Antibody Fv design against an ArsR/SmtB family transcription factor

The target is an ArsR/SmtB family transcription factor from Anthocerotibacteraceae, or possibly one domain of it.

Target sequence: MEKRMKQLPDQVLDRVADYFKVLSEPTRLRLLHLLHERERSVGELVEATSTSQANVSKHLKVMLNAALVARRPEGTSAIYSVADETVFRLCNSVCERIADRIENEAEQFRAVSFVDSN

Starting Fv, with each chain numbered sequentially: VH: QVQLVESGGGLVQPGGSLRLSCAASGFTFSEKRMSWVRQAPGKGLEWVSAIRRNGNSAYYADSVKGRFTISRDNSKNTLYLQMNSLRAEDTAVYYCARMSYLWHSGYVPDVWGQGTLVTVSS VL: QSALTQPASVSGSPGQSITISCTGTSSDVVDLDSVSWYQQHPGKAPKLMIYGASIRASGVSNRFSGSKSGNTASLTISGLQAGDEADYYCSSYDSSSYATVFGTGTKVEIK

This is the structural model for those sequences.
């Protein structure tokens, strides 16, 4: 007998998909990575990513609207911080699988090279 | 809740053998890389060995290569270290450690057992 | 030989801040962005405090902070308390050898 796992309504599936779309952008992942270390201003994020303020601000707005980050004023600056810790658990799991695959591929390549070196 | 419990340490003469065990609970053992780290009395931490989650590859410090064998039994949630040709310099507390991949860090020993003492002395 | 060098000891008074350095000593590049820090009380197993140079492990007080500059990673303990008296190790993962590299260790003493 199937366990009592409810199916997600299509509207909820769309929201889940939108969450993953926010994470599917390398610049946003870099920003999240920097904010995981500590909260930062837009200027600090621009400096750390070596990209334009307009581009950083665009991505921060996407993440803010998705509730992955929060913003507070500090003087004339806006300070961003992580609002959703779940994103890091997801990234750790995905990165572990990618790293395992890369290491396995590298070991298979070295094993072939050792055999062929004669 | 996550717990690692080492056993099998003891006193052994040089040239002897010991088999260490580490019982894991509170996590999915078969999904995690595992390692052994040792600490000689009054000394620092020294990595000994690691094994991939499926047991298909194992890695060793040069100081133990050819003498020690790491293995795992995922059906019993148990990690092993077979130590042969033991030397006085192998005297240490041996820790079992879980390796988790953490974003930015790579594989990190994030959970440790209490350790088991191995003394190699005549 | 360890590729990560730490001072043998650092001391401070209750309430002060102290900093422990961890310096790469080998061209076998230790990625200082990936440095972890461990606390070890006598007779106990090491406990992960910091990873990714500056990210606190779950449940770790914000009195512990990590940073890096140049070829040196640093662990700072603010508001020093008696319970902070322990040995501290930096560590890095070498993805080419799959080895974990540990620093030489630093004893923190409360005077």
């Amino acid at each position: 007998m199937e366990k009592r796992m409810k199916q997600l309504p299509d509207q909820v599936l769309d929201r889940v998909a939108d969450y993953f779309k926010v994470l599917s952008e390398p610049t946003r992942l870099r920003l999240l990575h920097l904010l995981h270390e500590r909260e930062r201003s837009v200027g600090e994020l621009v400096e750390a990513t070596s990209t334009s303020q307009a581009n950083v601000s665009k991505h921060l707005k996407v993440m803010l609207n998705a509730a992955l980050v929060a913003r507070r004023p500090e003087g004339t600056s806006a300070i961003y911080s992580v609002a959703d810790e779940t994103v890091f658990r997801l990234c750790n799991s995905v990165c572990e699988r990618i790293a395992d695959r890369i290491e396995n591929e590298a070991e298979q390549f070295r094993a072939v090279s050792f055999v062929d070196s004669n | 809740q996550v717990q690692l419990v080492e056993s099998g340490g003891g006193l052994v003469q040089p040239g002897g053998s010991l088999r260490l065990s580490c019982a894991a609970s509170g996590f999915t053992f078969s999904e995690k890389r595992m390692s052994w780290v040792r600490q000689a009395p009054g000394k620092g931490l020294e990595w000994v060995s690691a094994i991939r989650r499926n047991g298909n590859s194992a890695y060793y410090a040069d100081s133990v290569k050819g003498r020690f064998t790491i293995s795992r039994d995922n059906s019993k949630n148990t990690l092993y270290l077979q130590m042969n040709s033991l030397r006085a310099e192998d005297t240490a507390v041996y820790y079992c450690a879980r390796m988790s991949y953490l974003w930015h860090s790579g594989y990190v020993p994030d959970v440790w057992g209490q350790g088991t003492l191995v003394t190699v002395s005549s | 030989q360890s590729a990560l060098t730490q001072p043998a000891s650092v001391s401070g008074s209750p309430g002060q801040s102290i900093t422990i350095s961890c310096t790469g000593t080998s061209s076998d590049v230790v990625d200082l962005d990936s440095v972890s820090w461990y606390q070890q009380h006598p007779g106990k197993a090491p406990k992960l405090m910091i990873y990714g140079a500056s990210i606190r492990a779950s449940g770790v007080s914000n009195r512990f902070s990590g940073s890096k500059s140049g070829n040196t990673a640093s662990l700072t303990i603010s508001g020093l308390q008696a319970g902070d008296e322990a040995d501290y190790y930096c560590s890095s993962y070498d993805s080419s050898s799959y080895a974990t590299v540990f620093g030489t260790g630093t004893k923190v003493e409360i005077k």

Every structure and binding outcome described here is a computed prediction, not a measurement.

Step 1. Heavy p.Arg52Ser/p.Tyr107Glu leaves predicted binding essentially unchanged from the starting design, which remains the reference. In CDR-H2, Ser52 gives up the arginine's salt bridges to target Asp100 and Glu107. In CDR-H3, Glu107 puts a negative charge beside target Glu96, where the tyrosine packed. Both look costly on an acidic surface, but heavy Arg53 gains a salt bridge to Glu96, which may compensate.

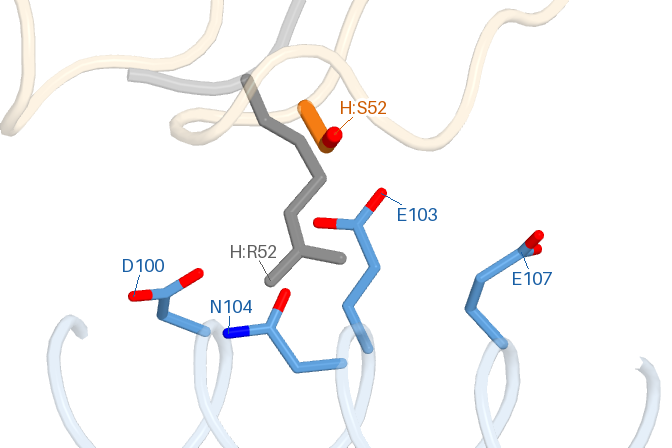
Heavy p.Arg52Ser near target Asp100, Glu103, Asn104 and Glu107, with the old side chain gray, the new one orange and target residues blue. Throughout, dashed lines are the polar contacts of just the one model drawn; some don't hold up in repeat predictions, and the text doesn't count them.

Step 2. With heavy p.Arg33Asn/p.Arg52His/p.Met99Asn/p.Trp103Ile, the design is far less likely to bind, by the model, and cannot be placed reliably. In the reference, Arg33 of CDR-H1 pairs with target Glu103, Met99 only grazes Glu96, and Trp103 of CDR-H3 lies against Leu29, His33, Phe88 and Cys91. Isoleucine probably cannot cover that largely hydrophobic patch, but two positive charges also disappear, so the cause is not isolated.

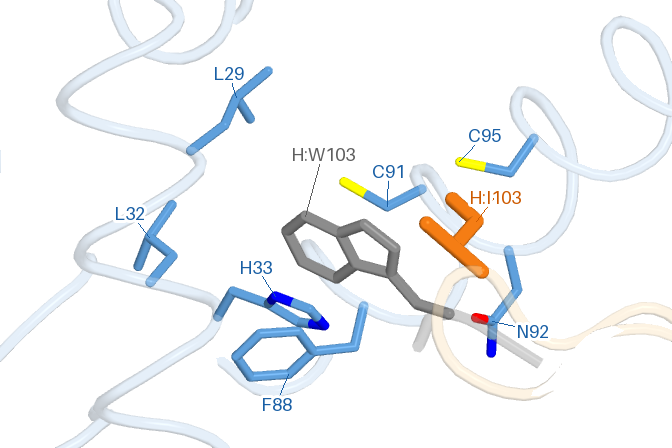
Heavy p.Trp103Ile, laid onto the reference pose, near target Leu29, His33, Phe88 and Cys91.

Step 3. Heavy p.Tyr59His/p.Tyr101Leu with light p.Ser54Pro/p.Ile55Ala sharply reduces predicted binding and yields no dependable pose. In the reference, heavy Tyr59 (CDR-H2) hydrogen-bonds to target Glu107, and heavy Tyr101 (CDR-H3) rests on Cys95, Glu96 and Ala99. In CDR-L2, Ile55 leans on target His36 and Glu37, while Ser54 hardly engages. Smaller side chains at several separate contact sites plausibly remove too much support at once.

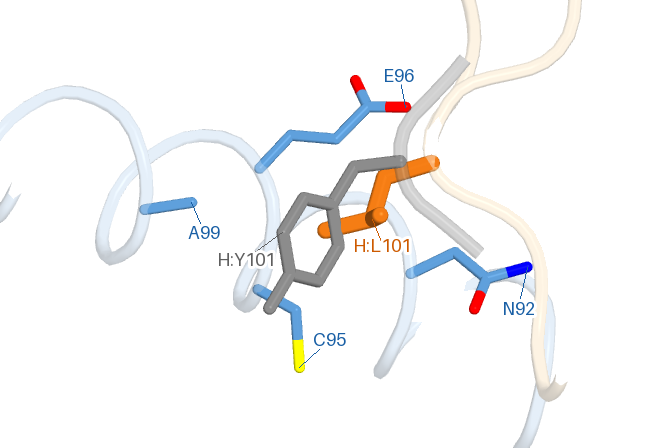
Heavy p.Tyr101Leu near target Cys95, Glu96 and Ala99.

Step 4. Predicted binding is about the same after heavy p.Leu102Phe with light p.Ser54Arg, and neither change is kept. Light Arg54 reaches target Glu37, which the serine only brushed, and forms a salt bridge. Heavy Phe102, in CDR-H3, skims target Asn92 as the leucine did. Heavy Trp103 adds packing on Leu32 and heavy Tyr107 a hydrogen bond to Glu96, yet these sensible contacts bring no clear benefit.

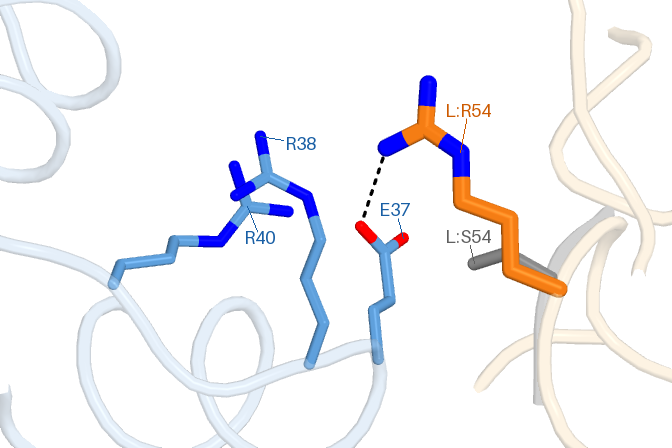
Light p.Ser54Arg near target Glu37, Arg38 and Arg40.

Step 5. Heavy p.Pro109Met with light p.Ser54Arg/p.Ala57Pro/p.Tyr93Trp gives a better predicted binder, which becomes the reference. Light Arg54 now packs against target Glu37, though near the like charge of Arg38. Heavy position 109 (CDR-H3) and light position 57 (CDR-L2) have no lasting target contact before or after, and light Trp93 (CDR-L3) loses the tyrosine's hydrogen bond to Glu103. Heavy Tyr59 picks up a bond to that glutamate, and heavy Arg52 packs on it while releasing its salt bridge to Glu107. The gain may be indirect, and no single change can be credited.

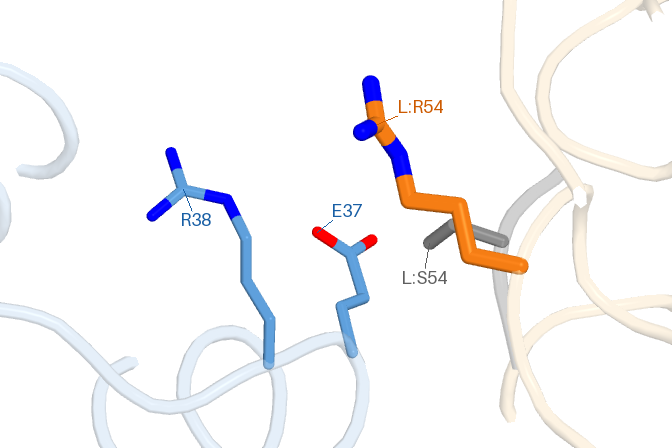
Light p.Ser54Arg near target Glu37 and Arg38.

Step 6. Heavy p.Arg53Ser/p.Tyr59Phe makes a much poorer predicted binder. Ser53 escapes the nearby positive charge of target Arg97 but forfeits the salt bridge to Asp100. Phe59 lacks the hydroxyl that bonded to Glu103 and Glu107, and its ring now scarcely meets either. This suggests that CDR-H2 needs polar partners for these carboxylates, although the two losses cannot be weighed separately.

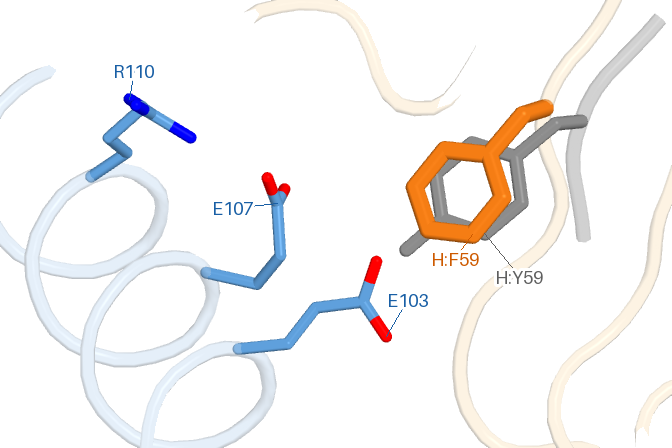
Heavy p.Tyr59Phe near target Glu103, Glu107 and Arg110.

Step 7. Heavy p.Ser100Ala/p.Tyr107Trp reduces predicted binding. Ala100, in CDR-H3, is as marginal to target Glu96 as the serine was. Trp107 keeps the packing on Glu96 and adds a hydrogen bond to Glu103, while heavy Arg33 gains a salt bridge to Asp100. However, heavy Arg52 loses its own bridge to Asp100, and heavy Tyr59 its bond to Glu103. The larger ring may displace better partners for these acids.

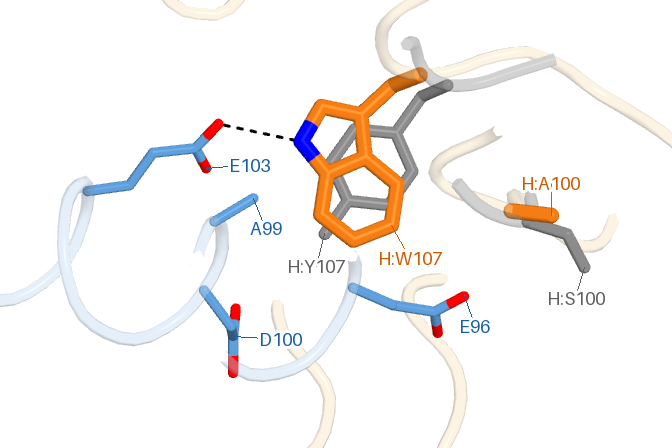
Heavy p.Ser100Ala/p.Tyr107Trp near target Glu96, Ala99, Asp100 and Glu103.

Step 8. By the model, heavy p.Arg53Gln/p.Tyr59Arg/p.Tyr101Pro/p.Tyr107Gly is much less likely to bind, and its position on the target is uncertain. The changes remove the charge facing target Asp100, the hydroxyl serving Glu103 and Glu107, and the rings lying on Glu96. Proline and glycine could also reshape CDR-H3. The new arginine evidently does not offset all this, despite the acidic surroundings.

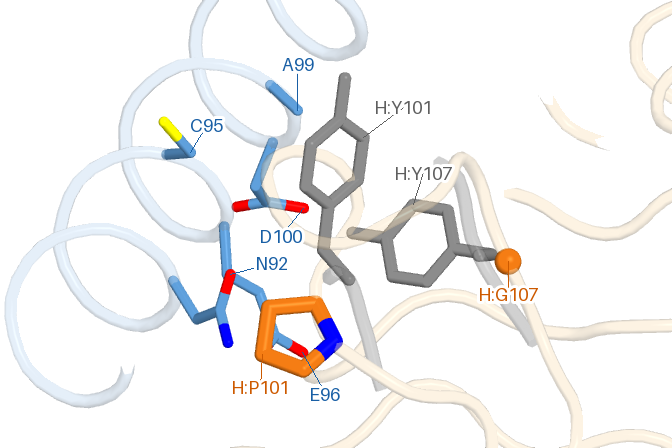
Heavy p.Tyr101Pro/p.Tyr107Gly, laid onto the reference pose, near target Cys95, Glu96, Ala99 and Asp100.

Step 9. Predicted binding is improved by heavy p.Gly55Thr/p.Leu102Phe, and this design takes over as the reference. Position 55, in CDR-H2, makes no stable target contact as either residue, and Phe102 still only skims target Asn92. Nearby, heavy Arg52 regains its salt bridge to Glu107, and heavy Arg53 replaces heavy Lys32 in pairing with Glu96. Threonine may restrain the loop in a useful shape. The phenylalanine brought no clear gain in step 4, but that background differs, so credit stays with the pair.

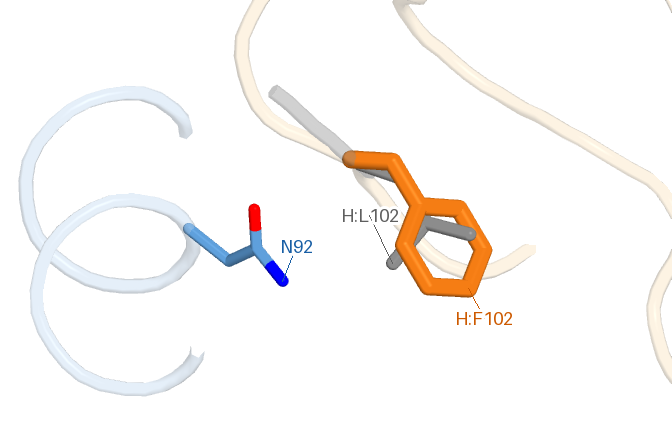
Heavy p.Leu102Phe near target Asn92.

Step 10. Heavy p.Ser30Gly/p.Ser100Thr leaves predicted binding practically unchanged, so the reference stands. Neither position, in CDR-H1 and CDR-H3 respectively, holds a persistent contact with the target before or after. Modest substitutions appear to be tolerated here.

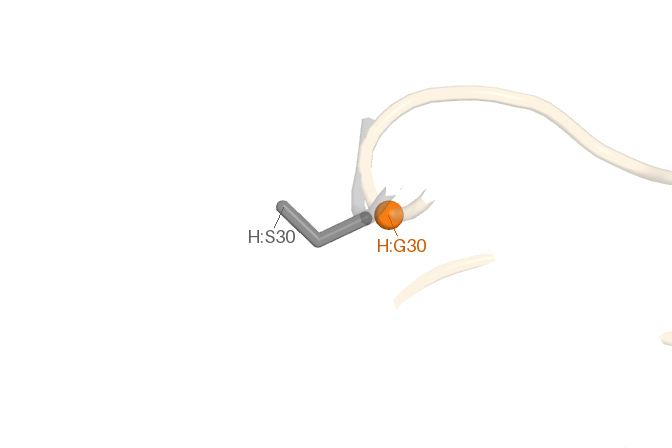
Heavy p.Ser30Gly, with no target residue close enough to be drawn.

Step 11. Heavy p.Arg33Ser with light p.Tyr98Asn greatly reduces predicted binding. Both original residues engage target Glu103, the arginine by a salt bridge and the CDR-L3 tyrosine by packing, and the shorter replacements keep neither interaction. Heavy Arg52 also loses its bridge to Glu103 and its hydrogen bonds to Asn104 and the Asp100 backbone. The residues around Glu103 seem to support one another.

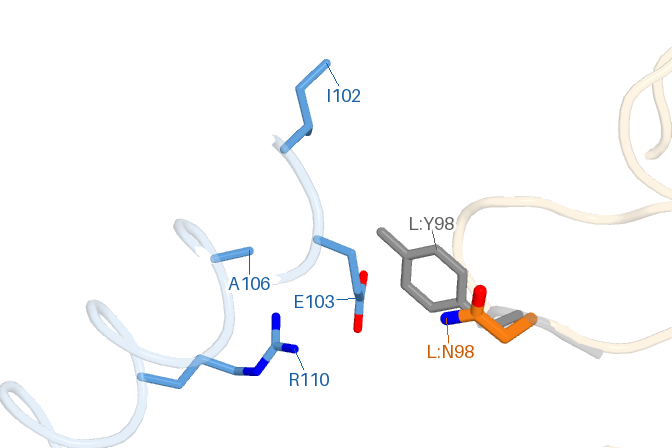
Light p.Tyr98Asn near target Ile102, Glu103, Ala106 and Arg110.

Step 12. A far poorer predicted binder, with no trustworthy pose, results from heavy p.Tyr59Leu/p.Tyr101Trp/p.Tyr107Leu with light p.Ile55Thr. Leucines cannot supply the hydrogen bonds that heavy Tyr59 makes to target Glu103 and Glu107, or heavy Tyr107 to Glu96. Tryptophan may crowd the helix at Cys95 and Ala99, and threonine offers less surface to His36 and Glu37. Any of these could contribute.

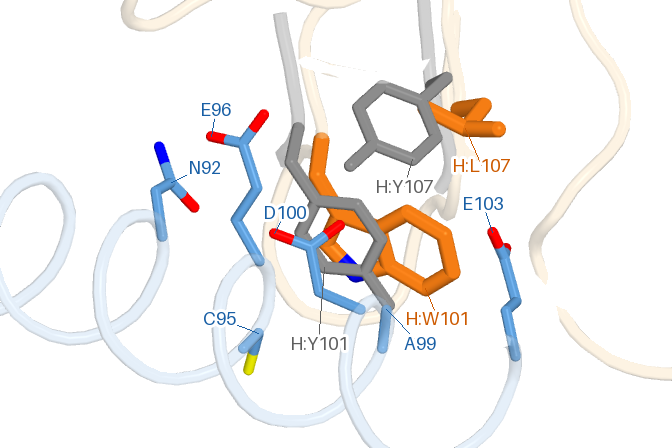
Heavy p.Tyr101Trp/p.Tyr107Leu near target Cys95, Glu96, Ala99, Asp100 and Glu103.

Step 13. Heavy p.Arg33Ser/p.Tyr59Arg/p.Tyr101Arg with light p.Ile55Gly leaves the design much less likely to bind, by the model, which settles on no clear placement. Target Glu103 loses two established partners, and the side chains that packed near Cys95 and His36 are gone. The Fv becomes more positive overall, which suggests that added charge cannot stand in for a close fit.

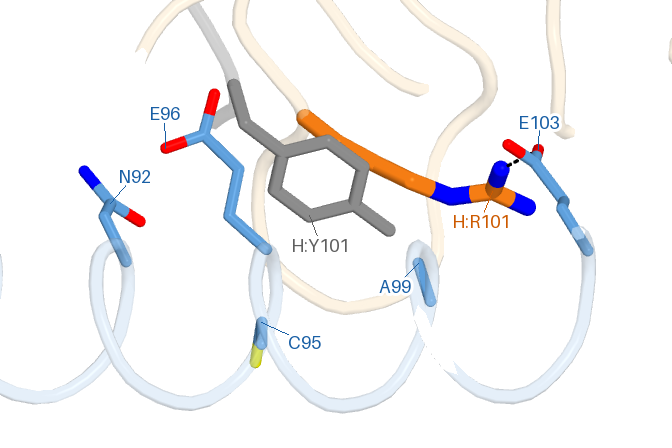
Heavy p.Tyr101Arg near target Cys95, Glu96, Ala99 and Glu103.

Step 14. Predicted binding falls steeply with heavy p.Arg52Gly/p.Tyr59His/p.Tyr101Phe and light p.Tyr98Ala. Phe101 preserves the packing on target Cys95, Glu96 and Ala99, so the trouble probably lies elsewhere. Gly52 abandons the arginine's whole network with Asp100, Glu103, Asn104 and Glu107. His59 bonds to Glu103 but not Glu107, heavy Ser57 likewise turns from Glu107 to Glu103, and light Ala98 hardly reaches the target. Since Ser52 was tolerated in step 1, the combined loss is a likelier cause than the arginine alone.

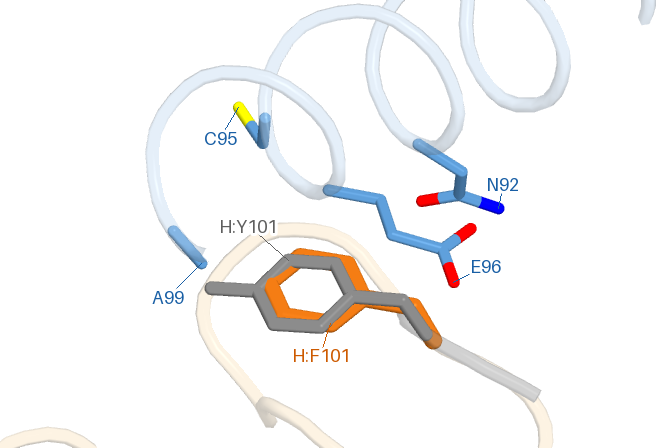
Heavy p.Tyr101Phe near target Cys95, Glu96 and Ala99.

Step 15. Heavy p.Arg52Val with light p.Tyr51Pro/p.Arg54Lys/p.Ile55Pro is a much poorer predicted binder. Val52 offers no charge to the target's acids and only grazes Glu103. Light Lys54 moves from target Glu37 to His36, Pro55 loses the isoleucine's packing, and framework Pro51 drops a faint contact with His36. The Fv shifts, and heavy Trp103 leaves Leu29. The prolines may distort CDR-L2, weakening both ends of the interface together.

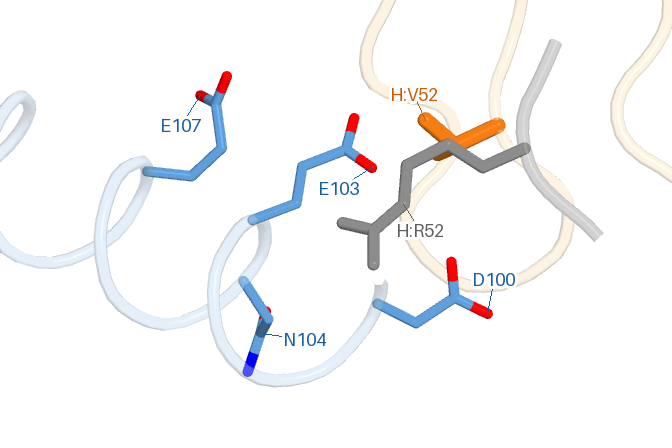
Heavy p.Arg52Val near target Asp100, Glu103, Asn104 and Glu107.

The best design is that of step 9, carrying heavy p.Gly55Thr/p.Leu102Phe/p.Pro109Met and light p.Ser54Arg/p.Ala57Pro/p.Tyr93Trp. It is a far better predicted binder than the starting Fv, and its modelled interface is moderately confident.

Final Fv: VH: QVQLVESGGGLVQPGGSLRLSCAASGFTFSEKRMSWVRQAPGKGLEWVSAIRRNTNSAYYADSVKGRFTISRDNSKNTLYLQMNSLRAEDTAVYYCARMSYFWHSGYVMDVWGQGTLVTVSS VL: QSALTQPASVSGSPGQSITISCTGTSSDVVDLDSVSWYQQHPGKAPKLMIYGARIRPSGVSNRFSGSKSGNTASLTISGLQAGDEADYYCSSWDSSSYATVFGTGTKVEIK

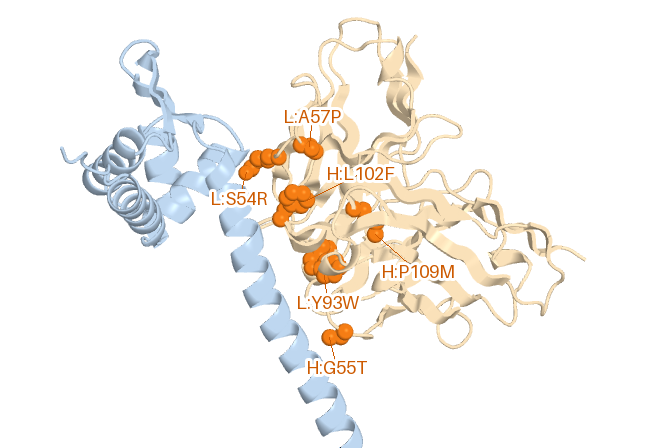
The whole final complex, with the target pale blue, the Fv pale orange and side chains that differ from the start as orange spheres.

The predictions favor well-placed positive charges and hydrogen-bond donors along the target's acidic helix face of Glu96, Asp100, Glu103 and Glu107. Heavy Arg33, Arg52 and Arg53 supply the charges, and heavy Ser57, Tyr59 and Tyr107 the hydroxyls, while light Tyr98 packs on Glu103. They also favor a large aromatic, heavy Trp103, on the patch of Leu29, His33, Phe88, Cys91 and Cys95, with heavy His104 beside it. A tyrosine-sized ring suits heavy position 101, over Cys95 and Ala99. At target His36 and Glu37, light Ile55 provides packing and light Arg54 a salt bridge.

The predictions argue against stripping several partners from Glu103 and Glu107, or shrinking several packing residues together. Every design that replaces heavy Tyr59 or light Ile55 is a much poorer predicted binder, and the one with tryptophan at heavy position 107 is also poorer, though none of these changes is tested alone. Both predicted gains keep the main heavy-chain contacts and mostly alter residues that touch the target little or not at all, so the loop positions around those contacts look the most promising to vary.